The binder covered one face of a target helix, where valine, isoleucine and alanine side chains gave way to charged ones, along with the loop leading into it. The target was a UspA domain-containing protein from Halomonadaceae, and the binder was an 89-residue helical minibinder.

Target sequence: MFKSLLVPIDGSEDSHIALNVACQLAAPVQGKLYLLNVRDPYPQLHDAELLSVEAAIKAASVETANREGRAILDAALDTLPSFPGYNGEFDLLVKQGSPARVIVSEAERLGVDAIVMGSRGVGQFKGLMIGSVSHKVTHVAKCRVICVHETPHQHATRATHEFVDVD

Starting binder: SYKPLSKKEKKSFRKYFNKNKKKLDEDPDSKEAYNMIQATALAILLFAFGVPPSNDKAFNIALEIRNEARKFKSFDEFLKEVEKLGRKL

Structure prediction before any mutation:
């Protein structure tokens, strides 16, 4: 029973498929979905001459990254079909850091029942069964991790359907 | 309310712009260099016009500047454009 799920989203097709699967898993109890985008750490400027200029540039970098992360999450929500299976709550989270560490840390902080994530991220080779982020998350996470991937044909639709039916 | 950047502020902003423009010239796909040029423009808008980075008009100006980042030949050209667009705030 999935009352709360964490869904890391990086803009990849696998992450959008993972969001759809998470909606299906949460639908029976209208569970809460936490959508997470992880931004690279903001640049640290070791040779800054003025603290106020450096602080302002850092603050501007944070705002830019937050808007980019939010746009990625909004775009993922736009990929969901207009069907009535899930009417639950989405919490949108944008965090900075290394993706696997942030994903595991947020899952623990929020006490989610499972992490639902794409097997591969943006720019990963499509022949790859599992990307580096999802591999690290499955190794370290204390909760269930459900990895999802796109297949080239309707096999992905049957695989997703079979996965949902097993649950 | 426009307030020209001080000599000390210009020196610091110039250093950030030049560093990241060099990175961008060496790697035109450098997302980090584009992000830093955008952030530099936003910070200038804060200093020269008192407008926080969260302001939508300021953010859109900085994004416009980012999209043209490869065209600037110098910090002075970059600063003139930031100030020109910032006067529309």
């Amino acid at each position: 029973m999935f009352k709360s799920l964490l869904v890391p989203i990086d803009g990849s097709e696998d992450s959008h498929i993972a969001l759809n699967v998470a909606c299906q898993l949460a639908a029976p109890v209208q569970g809460k979905l936490y959508l997470l985008n992880v931004r690279d750490p903001y640049p640290q400027l070791h040779d800054a001459e003025l603290l106020s200029v450096e602080a302002a540039i850092k603050a501007a970098s944070v705002e830019t990254a937050n808007r980019e992360g939010r746009a990625i999450l909004d775009a993922a929500l736009d990929t969901l079909p207009s069907f009535p299976g899930y009417n639950g709550e989405f919490d949108l989270l944008v965090k900075q850091g290394s993706p696997a560490r942030v994903i595991v840390s947020e899952a623990e902080r929020l006490g989610v029942d499972a992490i639902v994530m794409g097997s591969r991220g943006v720019g990963q080779f499509k022949g790859l069964m599992i990307g580096s982020v999802s591999h690290k998350v499955t190794h370290v996470a204390k909760c269930r991790v459900i990895c999802v991937h796109e297949t080239p044909h309707q096999h992905a639709t049957r695989a997703t359907h079979e996965f949902v039916d097993v649950d | 309310s426009y307030k020209p950047l001080s000599k000390k502020e210009k020196k610091s902003f110039r250093k950030y712009f030049n560093k990241n423009k060099k990175k961008l010239d060496e790697d035109p796909d450098s997302k980090e260099a584009y992000n830093m040029i955008q952030a530099t423009a936003l910070a200038i808008l804060l200093f020269a016009f008192g407008v926080p980075p969260s302001n939508d008009k300021a953010f859109n100006i900085a994004l416009e500047i980012r999209n043209e980042a490869r065209k600037f030949k110098s910090f002075d050209e970059f600063l003139k454009e930031v100030e020109k667009l910032g006067r529309k705030l």

Every structure and every effect on binding here was predicted by computer, and none was measured. Each mutant was built from, and compared with, the best binder so far, called the reference.

The first mutant was Y16→R/S54→L/F59→L. Binder Y16 had rested on target V53, E54 and I57, S54 had made a backbone hydrogen bond to target R67, and F59 had lain against target T64 and R67. Relative to the reference, predicted binding deteriorated sharply. No reliable pose emerged, perhaps because aromatic rings had gone from both ends of the interface.

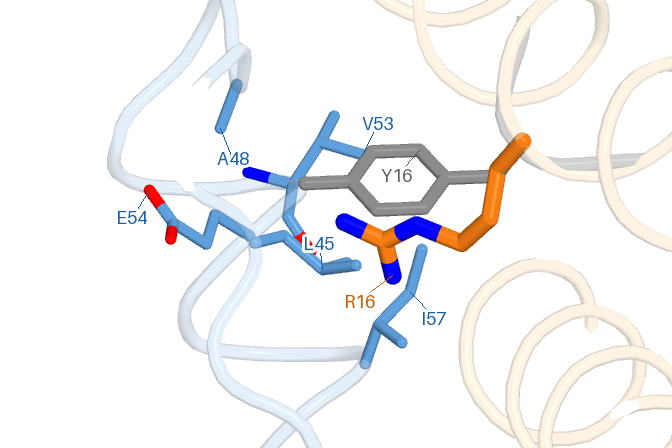
Y16→R overlaid on the reference pose near target V53, E54 and I57, with the old side chain gray, the new one orange and target residues blue. The close-ups each come from a single predicted structure, whose polar contacts are dashed; the text counts only contacts that most of the models share.

In F13→D/P53→Y/D56→E, the old phenylalanine had touched target V53 and I57, the proline had met target A60 and E63, and the aspartate had formed a salt bridge with target R67. Predicted affinity stood far below that of the reference. The binder could not be placed confidently. A carboxylate facing hydrophobic residues was a plausible cause, though it was not tested alone.

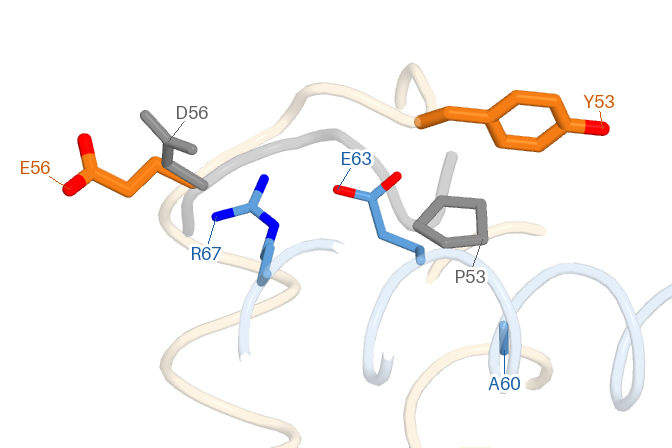
P53→Y and D56→E overlaid on the reference pose beside target A60, E63 and R67.

K31→D/L42→V/D56→P replaced a lysine near the like-charged target R39, a leucine on target A60, and the aspartate paired with target R67. Affinity was estimated to be much lower than the reference's, and the pose was uncertain. Losing the salt bridge and shortening the leucine may have outweighed any relief of repulsion.

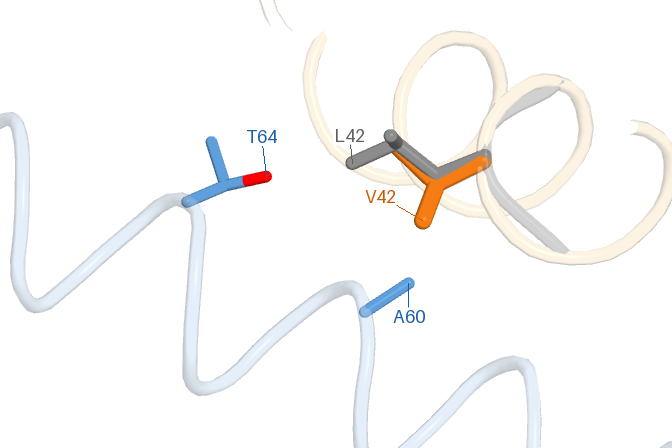
L42→V overlaid on the reference pose, with target A60 and T64.

A39→V/A43→P/F59→L changed two alanines in binder helix 2, the first facing target A60 and S61 and the second A56 and I57, plus the ring over target T64 and R67. Modelled binding fell steeply against the reference, leaving no dependable pose. Proline may have distorted the helix, although F59→L, shared with the first mutant, was also suspect.

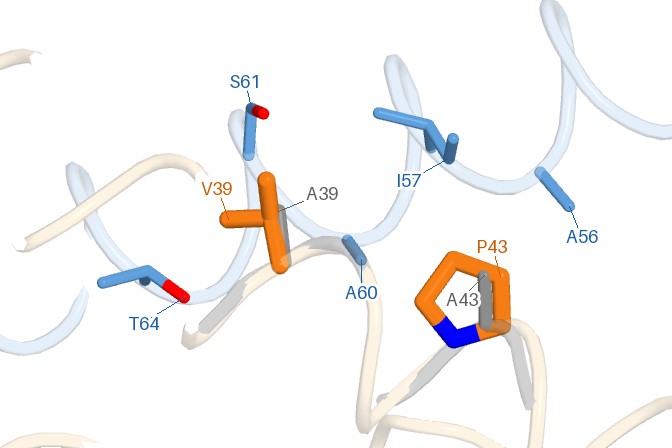
A39→V and A43→P overlaid on the reference pose along target A56, I57, A60 and S61.

Before K11→R/A39→R/N55→Q, binder K11 had no lasting contact, A39 sat on target A60 and S61, and N55 only grazed target R67. Computed affinity landed far below the reference's, without a trustworthy pose. Arginine at binder position 39 may have been a poor match for that small, uncharged patch.

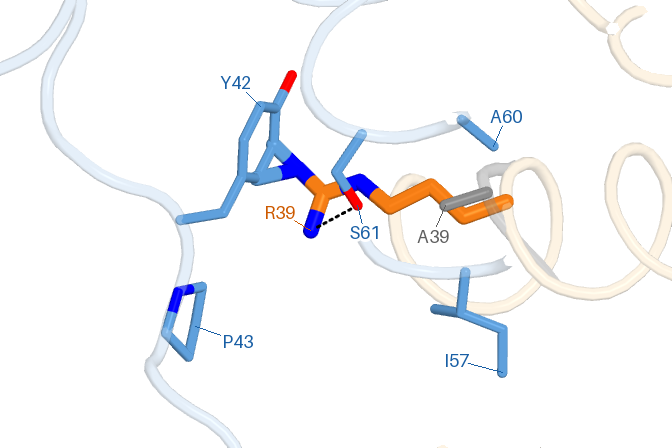
A39→R with target Y42, P43, I57, A60 and S61.

Of the binder residues changed in K8→D/Q38→Y/G86→A, only Q38 had reached the target, brushing T64. This mutant was estimated to bind more weakly than the reference. The tyrosine lay against target T64 and hydrogen-bonded to it, and binder L46 and F47 gained contacts, but F13 lost target I57 and A39 lost target A60. The gains may have come at the expense of more useful packing.

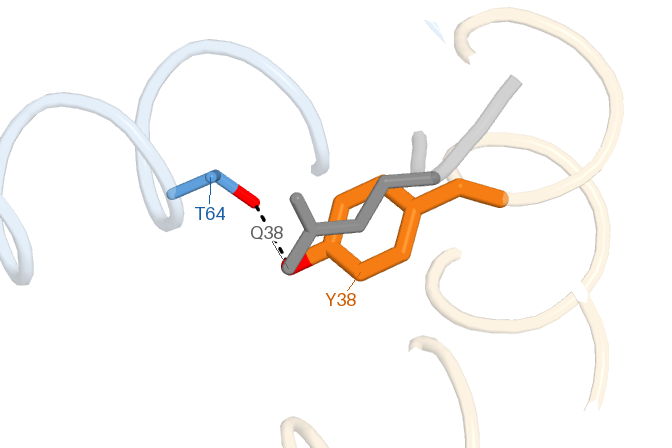
Q38→Y beside target T64.

M36→L replaced a helix 2 methionine that had skimmed target P43, I57 and S61. Predicted binding stayed about the same, and the starting design remained the reference. The leucine settled against target Y42 and P43, and binder E32 also reached P43, but these loop contacts brought no evident benefit.

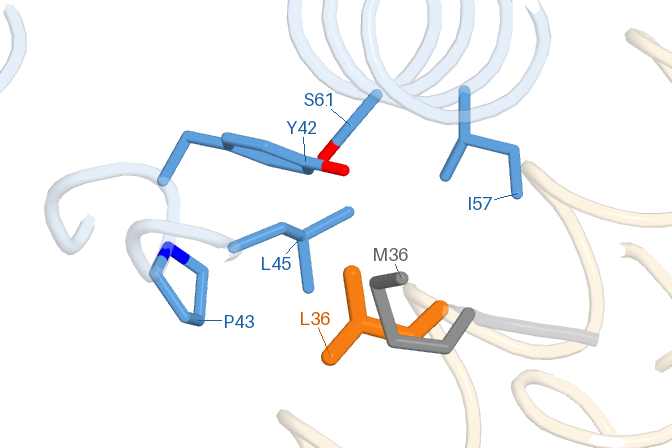
M36→L among target Y42, P43, L45, I57 and S61.

In N35→K/A39→F/S54→N, the old asparagine had hardly reached target E68, the alanine had covered target A60 and S61, and the serine had made the backbone hydrogen bond to target R67. Predicted affinity stood above that of the reference, so all three edits were carried forward. Binder K35 formed salt bridges with target D40 and E68, despite lying near target R39. Binder F39 spread across target P43, I57, A60, S61 and T64, while N54 kept the hydrogen bond and added target E63. A ring spanning loop and helix and a lysine between two acids both looked useful, but their contributions could not be separated.

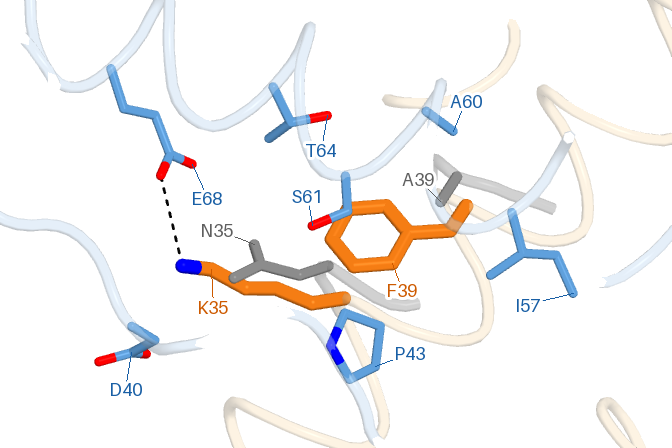
A39→F and N35→K with target D40, P43, I57, A60, S61, T64 and E68.

S12→I/F13→M/M36→I altered two helix 1 residues on target V53 and the methionine now resting on target P43. Affinity was estimated to be lower than the new reference's. All three replacements kept those partners, and I12 added target E49 and L50. However, binder Y16 lost target V53 and A43 lost target I57, suggesting a poorer fit over the hydrophobic patch.

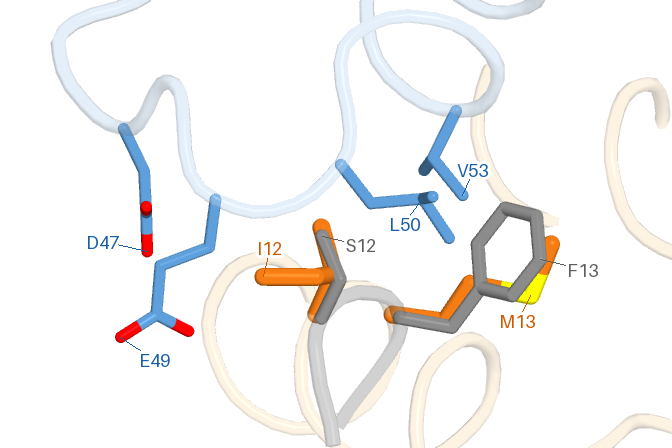
S12→I and F13→M near target D47, E49, L50 and V53.

L46→M changed a helix 2 leucine that had made only glancing contact with target A56. Predicted binding improved, and this mutant became the reference. The methionine nestled against target A56, and binder Q38 gained a hydrogen bond to target T64. A longer, unbranched side chain probably reached the small alanine more easily.

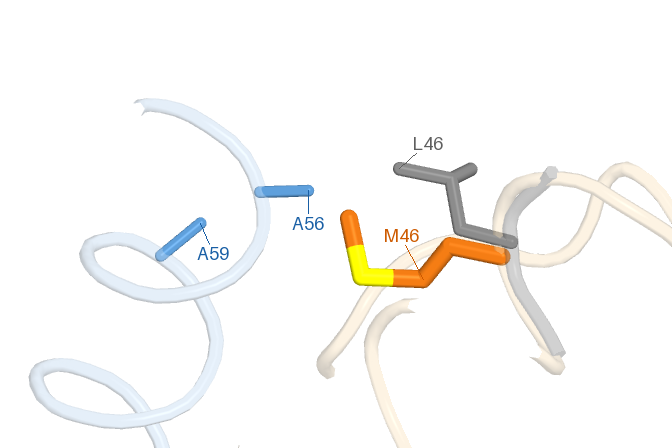
L46→M opposite target A56 and A59.

For K8→I/T40→I/F47→L, binder K8 had by now been lying on target L50, T40 had grazed target I57, and F47 had covered target S52, V53 and A56. Computed affinity came in below the reference's. I8 made no stable contact, I40 stayed marginal, L47 lost target S52, and the Q38 hydrogen bond disappeared. New contacts from binder E9, F13 and Y16 apparently did not compensate.

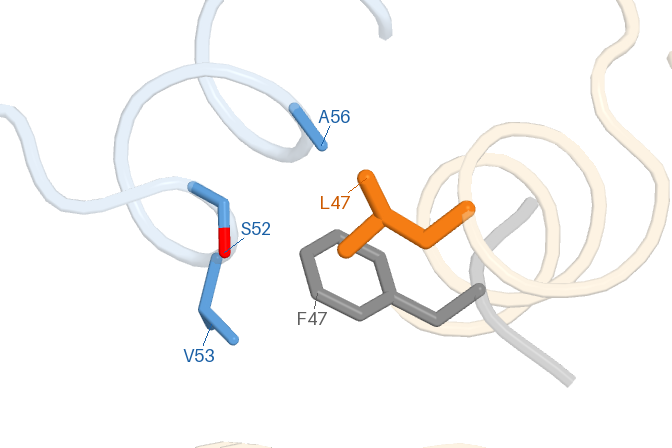
F47→L against target S52, V53 and A56.

A43→V/F59→G/R66→Y replaced the alanine on target A56 and I57, the ring on target E63, T64 and R67, and an arginine now only brushing target E68. Affinity was estimated to be far lower than the reference's, with no credible pose. Glycine removed the ring and may have loosened binder helix 3, while valine may have crowded a tight spot.

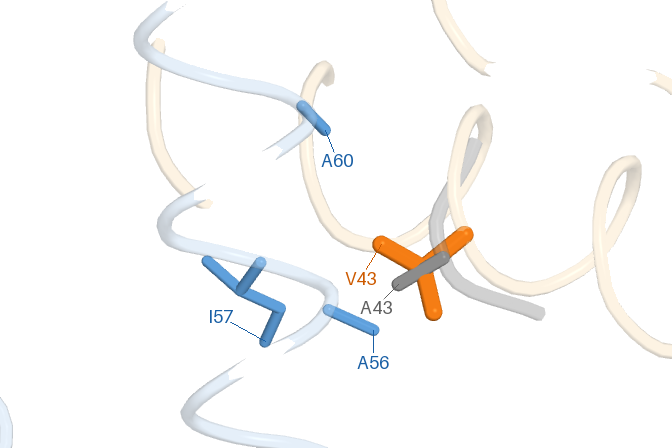
A43→V overlaid on the reference pose at target A56, I57 and A60.

K23→I/T40→I/F47→L changed a helix 1 lysine with no regular target partner, along with the same threonine near target I57 and phenylalanine over target S52, V53 and A56. Predicted binding improved, making this the new reference. I23 remained unengaged, I40 still only skimmed target I57, and L47 kept target V53 and A56. Binder E9 gained target V53, and F13 and M36 gained target I57, although the Q38 hydrogen bond was again lost. The earlier mutant with T40→I/F47→L differed only in which lysine became isoleucine. Keeping K8 may have mattered, or I23 may have helped indirectly; the contacts did not settle which.

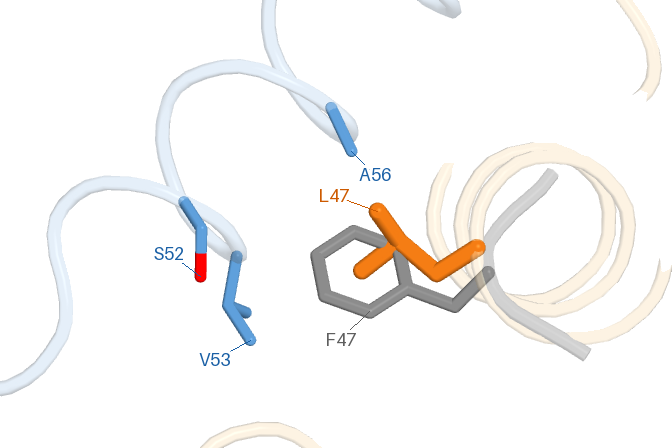
F47→L with target S52, V53 and A56.

K35→R exchanged the lysine that had bridged target D40 and E68 near R39. Predicted affinity stood far below that of the reference. The arginine made neither salt bridge and instead hydrogen-bonded to target Q96 and the backbone of target A60, while binder F39 lost target P43. Positive charge alone seemed insufficient, possibly because the broad guanidinium group did not fit where lysine had.

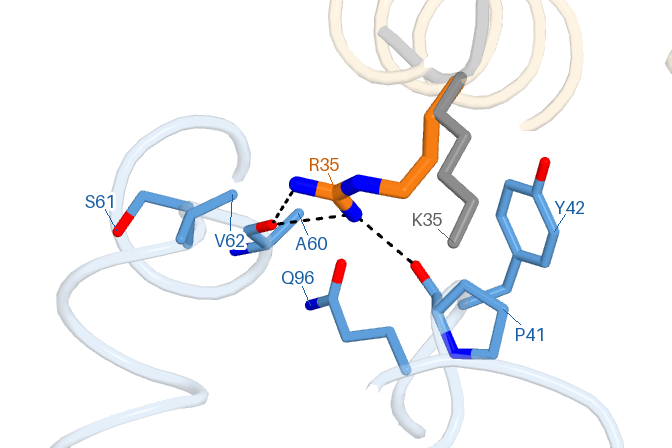
K35→R, with the old binder overlaid on the new pose, near target Y42, A60, S61 and Q96.

In E9→L/Q38→S/L42→M, the glutamate had leaned on target L50 and V53, the glutamine had lightly met target T64, and the leucine had sat on target A60. Affinity was estimated to be much lower than the reference's. With no reliable pose, the contacts offered no explanation, though the other mutant that replaced binder L42 had fared similarly.

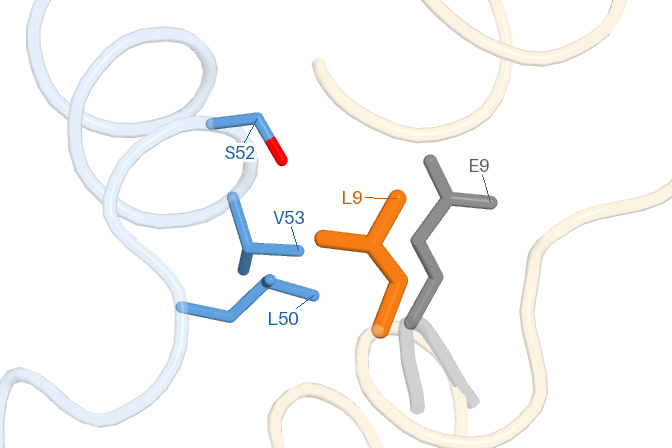
E9→L overlaid on the reference pose by target L50, S52 and V53.

The best design overall carried K23→I/N35→K/A39→F/T40→I/L46→M/F47→L/S54→N. It had a confidently modelled interface and was predicted to bind far better than the starting binder.

Final binder: SYKPLSKKEKKSFRKYFNKNKKILDEDPDSKEAYKMIQFIALAILMLAFGVPPNNDKAFNIALEIRNEARKFKSFDEFLKEVEKLGRKL

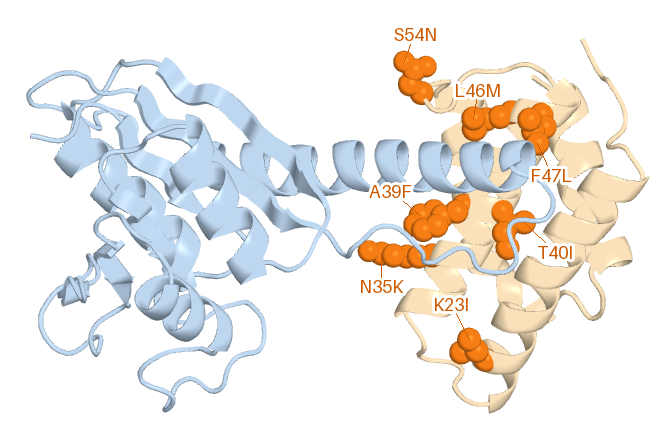
The final complex, with the target pale blue, the binder pale orange and side chains that differ from the start as orange spheres.

The predictions favored hydrophobic cover over target V53, A56, I57 and A60. On the binder, that meant aromatics at 13 and 16, leucine at 42, a small alanine at 43, methionine at 46, leucine or phenylalanine at 47, and a phenylalanine at 39 reaching to target P43. At the charged end, they favored lysine at 35 between target D40 and E68, with binder N54, D56 and F59 gathered around target R67. Only the preferences for methionine over leucine at 46 and lysine over arginine at 35 rested on single edits. The combined edits argued more tentatively against charges at 13, 16 or 39, proline in helix 2, shrinking F59, and adding peripheral contacts at the cost of central packing.